# Minibinder variants against a Bacteroidota helix-turn-helix transcriptional regulator

The target is a helix-turn-helix transcriptional regulator from Bacteroidota.

Target sequence: MNIGEKIKTVREAKKLSQKEISNMVQMDQSQYSKIENGKTDPTTNTLEKITKALGIDLSELFISETIFKDINSADKTIMEKIRLIELLDQKEQASLYTIVDGLVANKRLRDTMSSALSL

Starting binder: SREATIAILRSQITQLEQLIAANKRHRGIVKALLQKYRHGGGGLRNLLREIIQIETDAIAALKALLAKKRRKLREALA

Co-folded model of the target and the binder:
């Protein structure tokens, strides 16, 4: 994973658009996009501005790829749980999804009973 | 009105009782899955234990709210 891909991973994990981060570092958005896509090598000064805007230390871009992915992947835990659920048979998977739906509905009802007309 | 308050509380108590029963049944289903897959990978077993804990916490929260609503109903009937 190159430096541009790591920058993109962190930006997306923090839910920032390319426009937002380029404005923060006072850079043209098309030039920023070239950095993320590996089309332009950024200077160290440019990297410091980008990482500061992203709220990380410059050194975090150079940690091992495995550690970097673990820290910055928003979907890793969800993908692991999906793979575990797939070990169950189809009927058991359906039961588990129904249970999860019930927990969400349960929480919504509890919140309603607790907040509105707190007698 | 006092009558409207009592009716709302009775409805809420019934709903809470039904939710507690449903969550207990769901927790039982997950416990049966944990037993069925007792020799499975540690990841699956840990996931099933996490779900059991989430259900246990949800049941406890529902019981606390039910106790509060029963108290308010007794006060409204007094």
């Amino acid at each position: 994973m190159n430096i541009g891909e790591k920058i993109k991973t962190v930006r997306e994990a923090k839910k920032l658009s390319q426009k937002e981060i380029s404005n923060m570092v006072q850079m043209d958005q098309s030039q920023y996009s070239k950095i993320e896509n590996g089309k332009t090598d950024p200077t160290t000064n440019t990297l410091e501005k980008i990482t500061k805007a992203l709220g990380i230390d410059l050194s975090e871009l150079f940690i091992s790829e495995t550690i970097f992915k673990d820290i910055n992947s928003a979907d890793k835990t969800i993908m692991e749980k999906i793979r575990l659920i797939e070990l169950l048979d189809q009927k058991e998977q359906a039961s588990l999804y129904t249970i999860v739906d019930g927990l969400v509905a349960n929480k919504r009802l509890r919140d309603t009973m607790s907040s509105a007309l707190s007698l | 009105s006092r009558e409207a308050t009592i009716a709302i509380l009775r409805s809420q108590i019934t709903q809470l009782e039904q939710l507690i029963a449903a969550n207990k049944r769901h927790r039982g289903i997950v416990k049966a899955l944990l037993q069925k897959y007792r020799h499975g990978g540690g990841g699956l077993r840990n996931l099933l234990r996490e779900i059991i804990q989430i259900e246990t916490d949800a049941i406890a929260a529902l019981k606390a709210l039910l106790a509060k609503k029963r108290r308010k109903l007794r006060e409204a009937l007094a």

All structures and outcomes here are predictions, and none rests on a binding measurement.

## Step 1: p.Ile29Val + p.Leu44Phe

Predicted affinity falls sharply, so the starting design remains the incumbent. Binder Ile29, in helix 1, originally touches target Ile99, while Leu44, in helix 2, nestles among target Leu84, Leu87 and Leu88. The variant cannot be placed reliably on the target, leaving its contacts unknown. A rigid ring may fit poorly among these leucines.

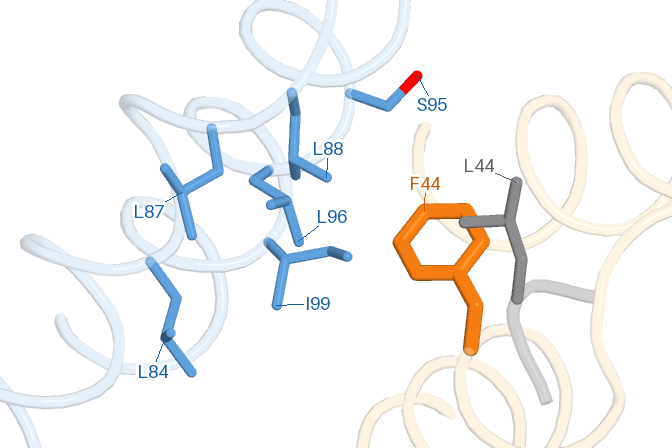
Position 44 is shown for p.Leu44Phe, with the old side chain gray, the new one orange, and target residues including Leu84, Leu87 and Leu88 blue. These views use one predicted model apiece and draw its polar contacts as dashes; only those that persist from model to model count as bonds in the text.

## Step 2: p.Thr5Val + p.Ala22Gln

This helix 1 pair brings a large predicted gain and becomes the incumbent. Binder Val5 meets target Leu119 as threonine did, and neither residue at position 22 holds a lasting contact. Elsewhere, binder Leu47 picks up target Ile85. Valine is a natural partner for leucine, but these modest changes do not explain the size of the gain.

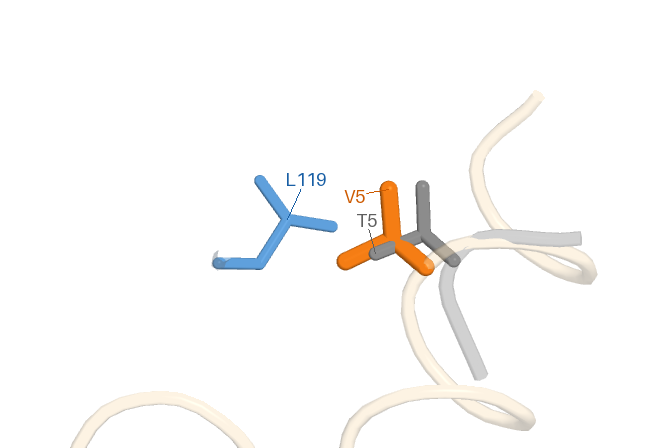
The p.Thr5Val site is shown with target Leu119.

## Step 3: p.Leu62Trp + p.Lys69Met

The combination is computed to be unfavorable. In helix 2, Trp62 keeps leucine's contact with target Arg110 and adds Asn106. Binder Met69 lies against target Met113 and Leu117, but cannot donate lysine's hydrogen bonds to the backbone of target Met113 and Leu119. Binder Gln15 and Leu16 also lose target Met113. The new nonpolar contacts probably fail to make up for these losses.

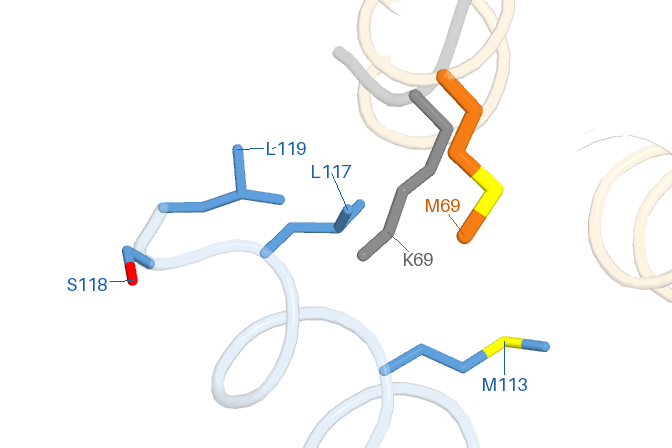
Target Met113, Leu117, Ser118 and Leu119 appear with p.Lys69Met.

## Step 4: p.Leu19Ala + p.Leu62Ser

Predicted affinity rises, and both mutations are carried forward. In helix 1, Ala19 touches target Asn106, where leucine touched target Leu109. Binder Ser62 replaces leucine's packing against target Arg110 with a hydrogen bond. Small side chains may suit this polar patch better than leucines do, although neither mutation is tested alone.

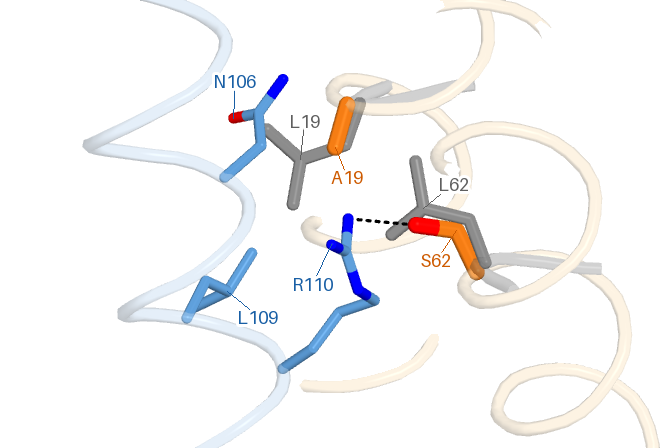
Both p.Leu19Ala and p.Leu62Ser are drawn with target Asn106, Leu109 and Arg110.

## Step 5: p.Lys24Gln + p.Ala61Glu

Predicted affinity is essentially unchanged, and the incumbent stays. Position 24 in helix 1 has no persistent partner before or after. In helix 2, Glu61 retains alanine's contact with target Arg110 and adds a salt bridge to it. The cost of drawing charged groups out of water may cancel that attraction.

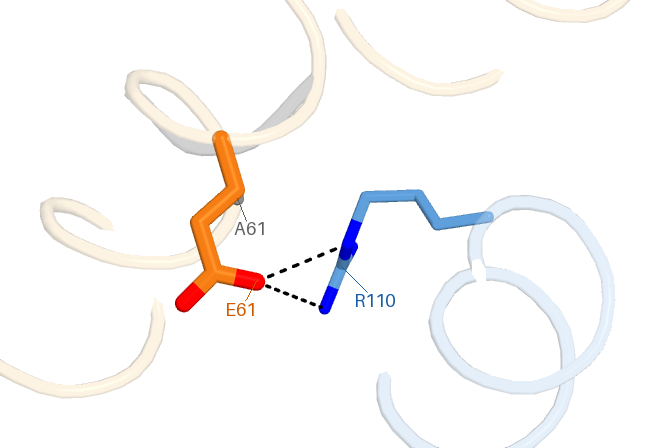
The p.Ala61Glu site appears beside target Arg110.

## Step 6: p.Gly41Asp + p.Ile54Ala

The result is a predicted gain, making this variant the incumbent. In the binder's loop, Asp41 reaches target Leu87, which glycine did not. In helix 2, Ala54 still touches target Leu103, and Leu48 and Ile51 both gain target Leu96. Binder Glu50 trades its salt bridge with target Lys81 for contact with target Ser73. A smaller residue at 54 may let the helix settle more closely, though the loop could contribute too.

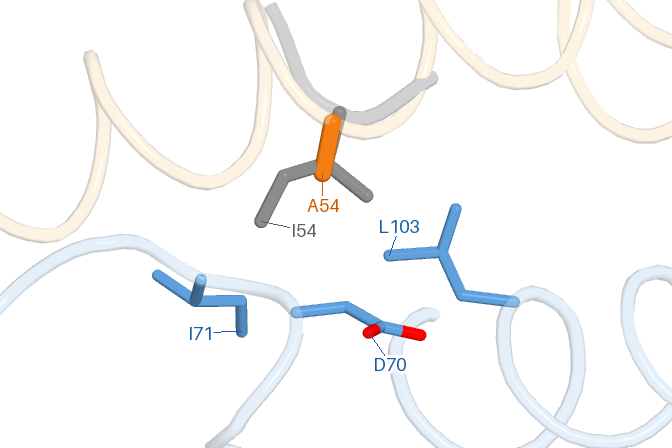
Target Asp70, Ile71 and Leu103 are shown around p.Ile54Ala.

## Step 7: p.Asn23Glu + p.Lys36Arg

These helix 1 mutations leave predicted affinity about level and are not kept. Binder Glu23 preserves asparagine's hydrogen bond to target Asn106 and adds a salt bridge to target Arg110. Binder Arg36 pairs with target Glu92 but loses lysine's bridge to target Asp89. The charge interactions won and lost may balance.

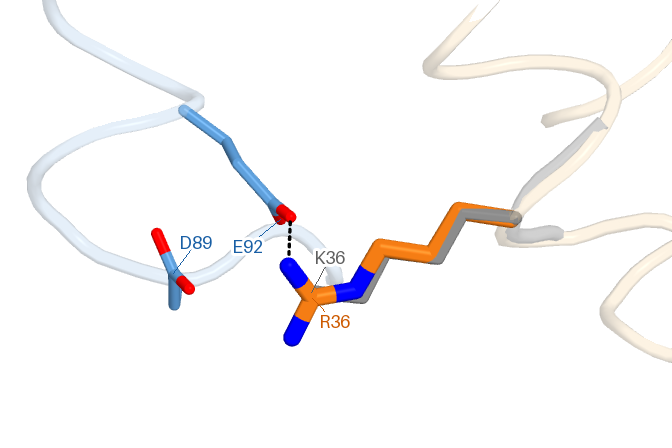
The p.Lys36Arg site is drawn with target Asp89 and Glu92.

## Step 8: p.Leu47Pro + p.Lys69Asn

A large predicted loss follows. Binder Leu47 rests against target Leu84 and Ile85, whereas Pro47 meets target Lys81. Proline lacks a backbone amide hydrogen and may distort helix 2. The shorter Asn69 gives up the binder's hydrogen bonds to the backbone of target Met113 and Leu119, and only grazes target Leu117. Either mutation could be costly.

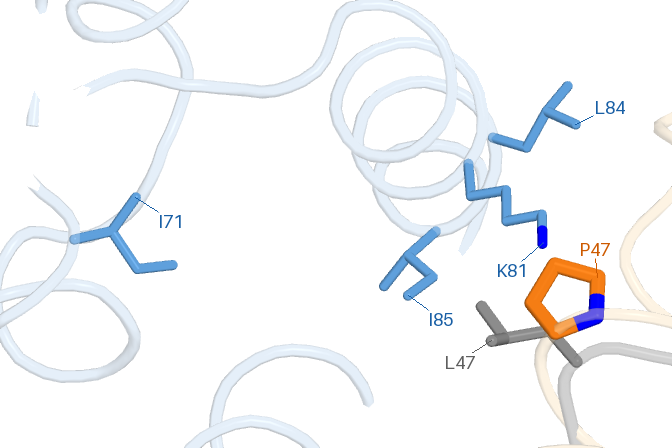
Target Ile71, Lys81, Leu84 and Ile85 are shown with p.Leu47Pro.

## Step 9: p.Ala58Asp + p.Ser62Gln

Predicted affinity is lower than the incumbent's. In helix 2, Ala58 only brushes target Leu103 and Arg110. Aspartate there contacts target Leu103, hydrogen-bonds to Asn106 and forms a salt bridge with Arg110. However, binder Gln62 loses serine's hydrogen bond to target Arg110, and binder Gln22 loses one that it makes to target Asn106 in the incumbent. The larger side chains may disrupt a polar network that was already well arranged.

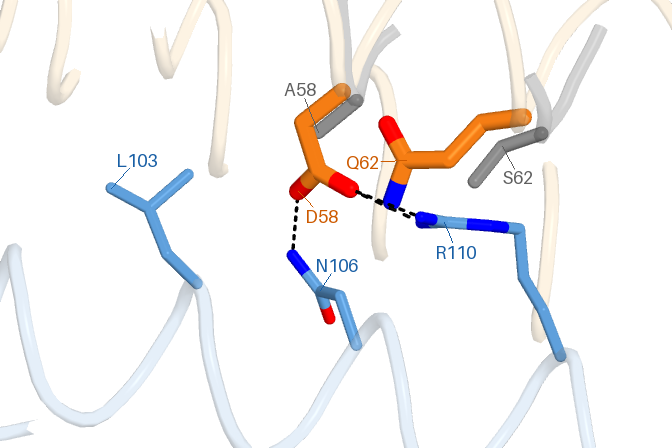
Both p.Ala58Asp and p.Ser62Gln appear with target Leu103, Asn106 and Arg110.

## Step 10: p.Leu33Gly + p.Lys72Met

With this pair, predicted affinity falls. Binder Leu33 in helix 1 touches target Glu92, and Lys72 in helix 2 touches target Leu119, but neither replacement keeps a stable contact. Binder Val30 and Leu48 also part from target Ile99 and Leu96, respectively. Glycine removes the side chain and may loosen the helix, which could account for these wider effects.

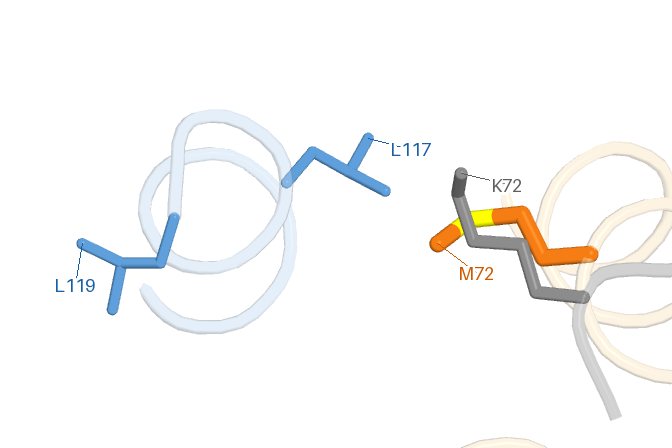
The p.Lys72Met site is shown with target Leu117 and Leu119.

## Step 11: p.Gln12Phe + p.Ile29Thr

The pair is computed to be roughly neutral, so the incumbent stands. In helix 1, Phe12 keeps glutamine's contact with target Met113 and adds target Ala116, while Thr29 meets target Ile99 as isoleucine did. Both positions seem tolerant, unless opposing effects cancel.

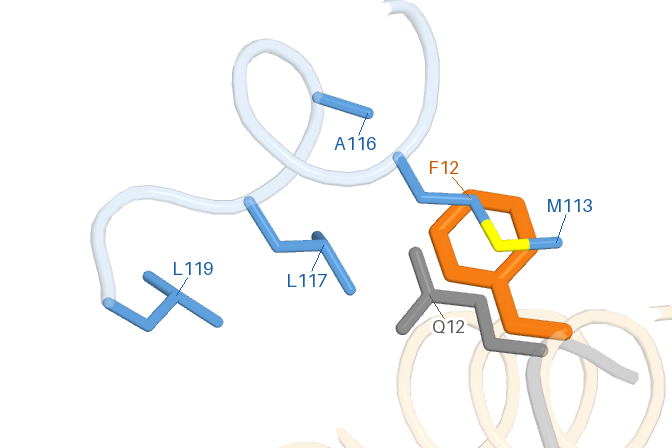
Target Met113, Ala116, Leu117 and Leu119 are drawn with p.Gln12Phe.

## Step 12: p.Lys36His + p.Asp41Phe

Together these give a predicted loss. Binder Lys36 forms salt bridges with target Asp89 and Glu92, whereas the shorter, mostly uncharged histidine scarcely reaches Glu92. In the binder's loop, Phe41 touches target Leu87 just as aspartate did. The missing charge pairs are a plausible cause, consistent with arginine being tolerated in step 7.

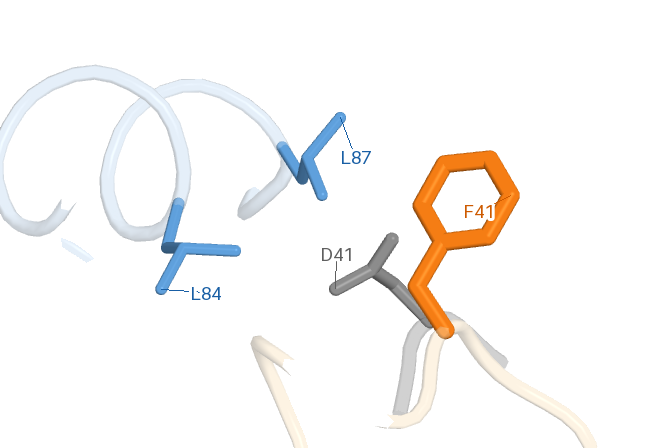
The p.Asp41Phe site appears with target Leu84 and Leu87.

## Step 13: p.Val5Thr + p.Leu77Glu

Predicted affinity holds about steady, and neither mutation is adopted. Binder position 5 touches target Leu119 with either side chain, and position 77, at the end of helix 2, has no regular partner in either form. That threonine returns at no evident cost hints that Gln22 matters more than Val5 in step 2, although the background now differs.

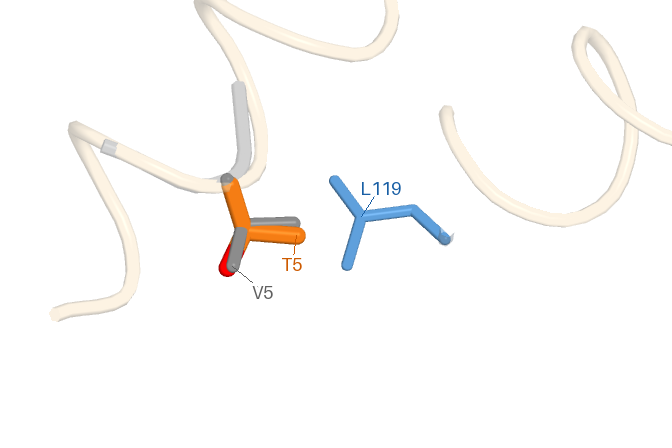
Target Leu119 is shown beside p.Val5Thr.

## Step 14: p.Tyr37Asn + p.Leu48Phe

This variant is computed to be unfavorable. Binder Tyr37, late in helix 1, lies against target Leu88 and Glu92 and hydrogen-bonds to the latter. Asparagine keeps only a faint contact with that leucine. In helix 2, Phe48 retains target Leu96 and adds target Leu88, apparently without replacing what tyrosine supplies.

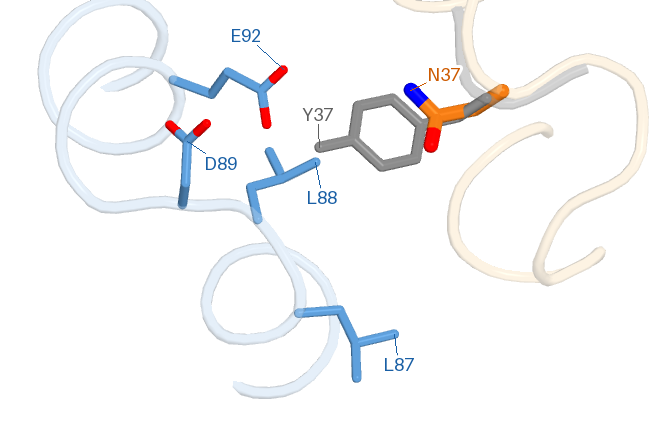
The p.Tyr37Asn site is drawn with target Leu87, Leu88, Asp89 and Glu92.

## Step 15: p.Tyr37Trp + p.Glu50Leu

Relative to the incumbent, predicted affinity is lower. Binder Trp37 still covers target Leu88 but loses both the packing and the hydrogen bond with target Glu92. In helix 2, Leu50 drops glutamate's contacts with target loop residues Asn72 and Ser73. Read with step 14, this suggests that position 37 benefits from both ring and hydroxyl, though neither step isolates it.

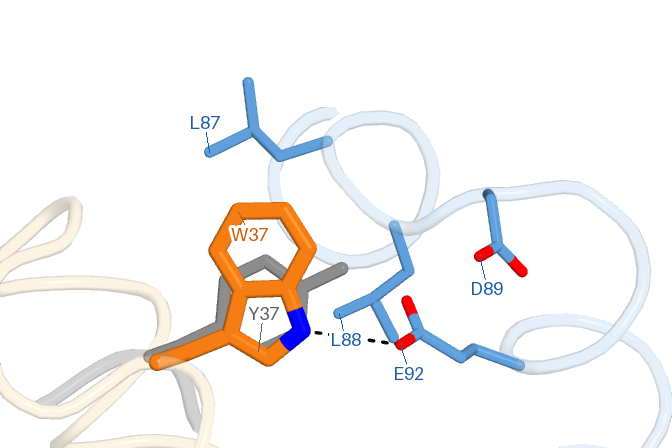
Target Leu87, Leu88, Asp89 and Glu92 appear around p.Tyr37Trp.

## Step 16: p.Val5Thr + p.Ser62Asp

There is no clear change in predicted affinity, and the incumbent is retained. Binder Thr5 no longer holds target Leu119. Binder Asp62 replaces serine's hydrogen bond to target Arg110 with a salt bridge and also bonds to target Asn106, which loses binder Ala19 and Gln22. A short acid seems to rearrange the polar network without improving it.

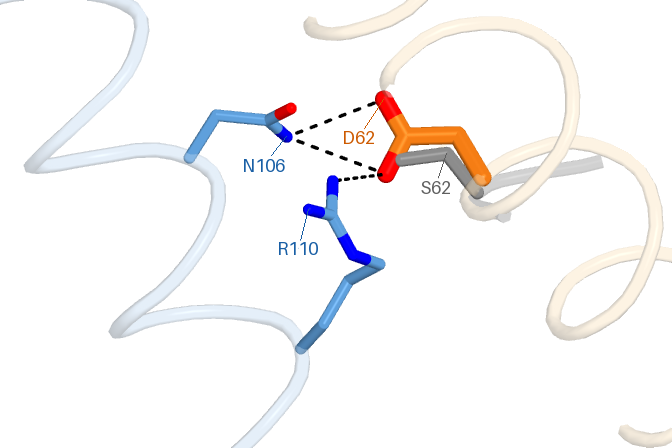
The p.Ser62Asp site is shown with target Asn106 and Arg110.

## Step 17: p.Gln15Phe + p.Ser62Glu

Predicted affinity falls. In helix 1, Phe15 keeps glutamine's contacts with target Leu109 and Met113 and extends to Asn106. Binder Glu62 forms a salt bridge with target Arg110 in place of serine's hydrogen bond. Meanwhile, target Asn106 loses its contact with binder Ala19 and its hydrogen bond with binder Asn23. Added bulk at either position may crowd this patch.

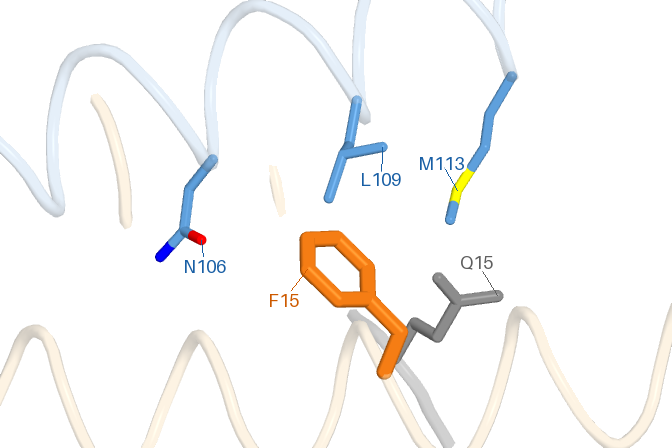
Target Asn106, Leu109 and Met113 are drawn with p.Gln15Phe.

## Step 18: p.His26Ile + p.Ile51Trp

The pair is computed to be strongly unfavorable. In the incumbent, His26 in helix 1 touches target Ile99, and Ile51 in helix 2 sits against target Ile71 and Leu96. The variant yields no dependable model of the complex. Tryptophan may be too large for its site, but the loss of histidine could also matter.

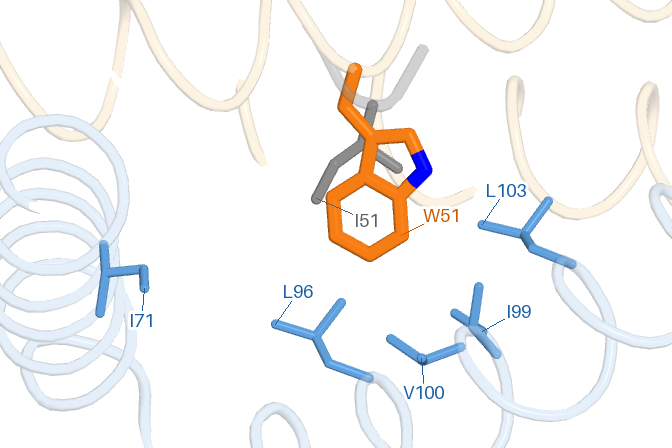
The p.Ile51Trp site appears with target Ile71, Leu96, Ile99, Val100 and Leu103.

## Step 19: p.Leu44Tyr + p.Lys69Val

Predicted affinity is much lower. Binder Leu44 touches target Leu87 and Leu88, whereas tyrosine shifts to target Leu84 and Leu88, and binder Ile51 loses target Leu96. Binder Val69 cannot make lysine's hydrogen bonds to the target backbone and merely skims target Leu117. Both mutations echo earlier predicted losses, so each may contribute.

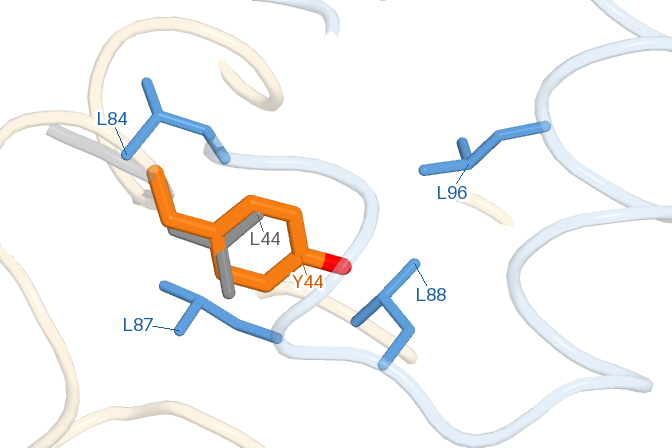
Target Leu84, Leu87, Leu88 and Leu96 are shown with p.Leu44Tyr.

## Final design: p.Thr5Val + p.Leu19Ala + p.Ala22Gln + p.Gly41Asp + p.Ile54Ala + p.Leu62Ser

The best design combines steps 2, 4 and 6. Its predicted affinity is far higher than the starting binder's, and its interface is modelled with confidence.

Final binder: SREAVIAILRSQITQLEQAIAQNKRHRGIVKALLQKYRHGDGGLRNLLREIIQAETDAIAASKALLAKKRRKLREALA

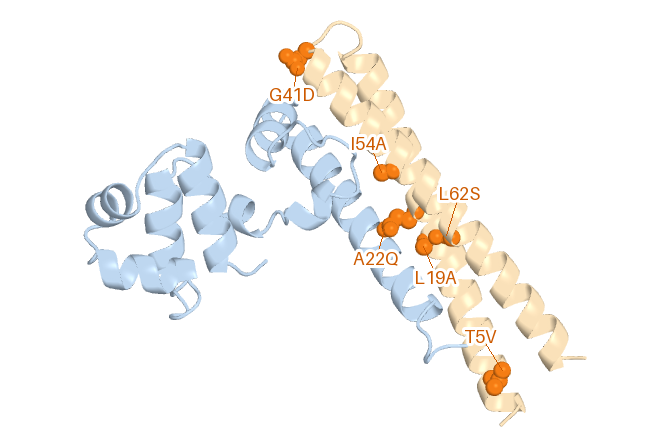
The final complex shows the target in pale blue and the binder in pale orange, with side chains that differ from the start as orange spheres.

## What the predictions favor

Because the mutations come in pairs, single-position preferences are inferences. Along the target's nonpolar surface from Leu84 to Leu103, the predictions favor aliphatic binder residues: leucine at 44, 47 and 48, isoleucine at 51 and a small alanine at 54. Binder His26, Ile29 and Val30 cover target Ile99. The acidic target pair Asp89 and Glu92 is best matched by a positive charge at binder position 36 and tyrosine at 37.

Around target Asn106 and Arg110, the preferred binder has a small residue at 19, hydrogen-bonding side chains at 22 and 23, and a short polar one at 62. Binder Gln12, Gln15, Leu16 and Leu65 surround target Met113, while binder Lys69 supplies a long hydrogen-bond donor to the backbone of target Met113 and Leu119. Every variant that replaces this lysine shows a predicted loss.

The predictions argue against aromatic rings at binder positions 44 and 51, long or bulky residues at 62, and proline or glycine in place of helical interface leucines. Extra salt bridges to target Arg110 bring no predicted gain in any variant that forms them, so preserving the existing packing and hydrogen bonds appears to matter more.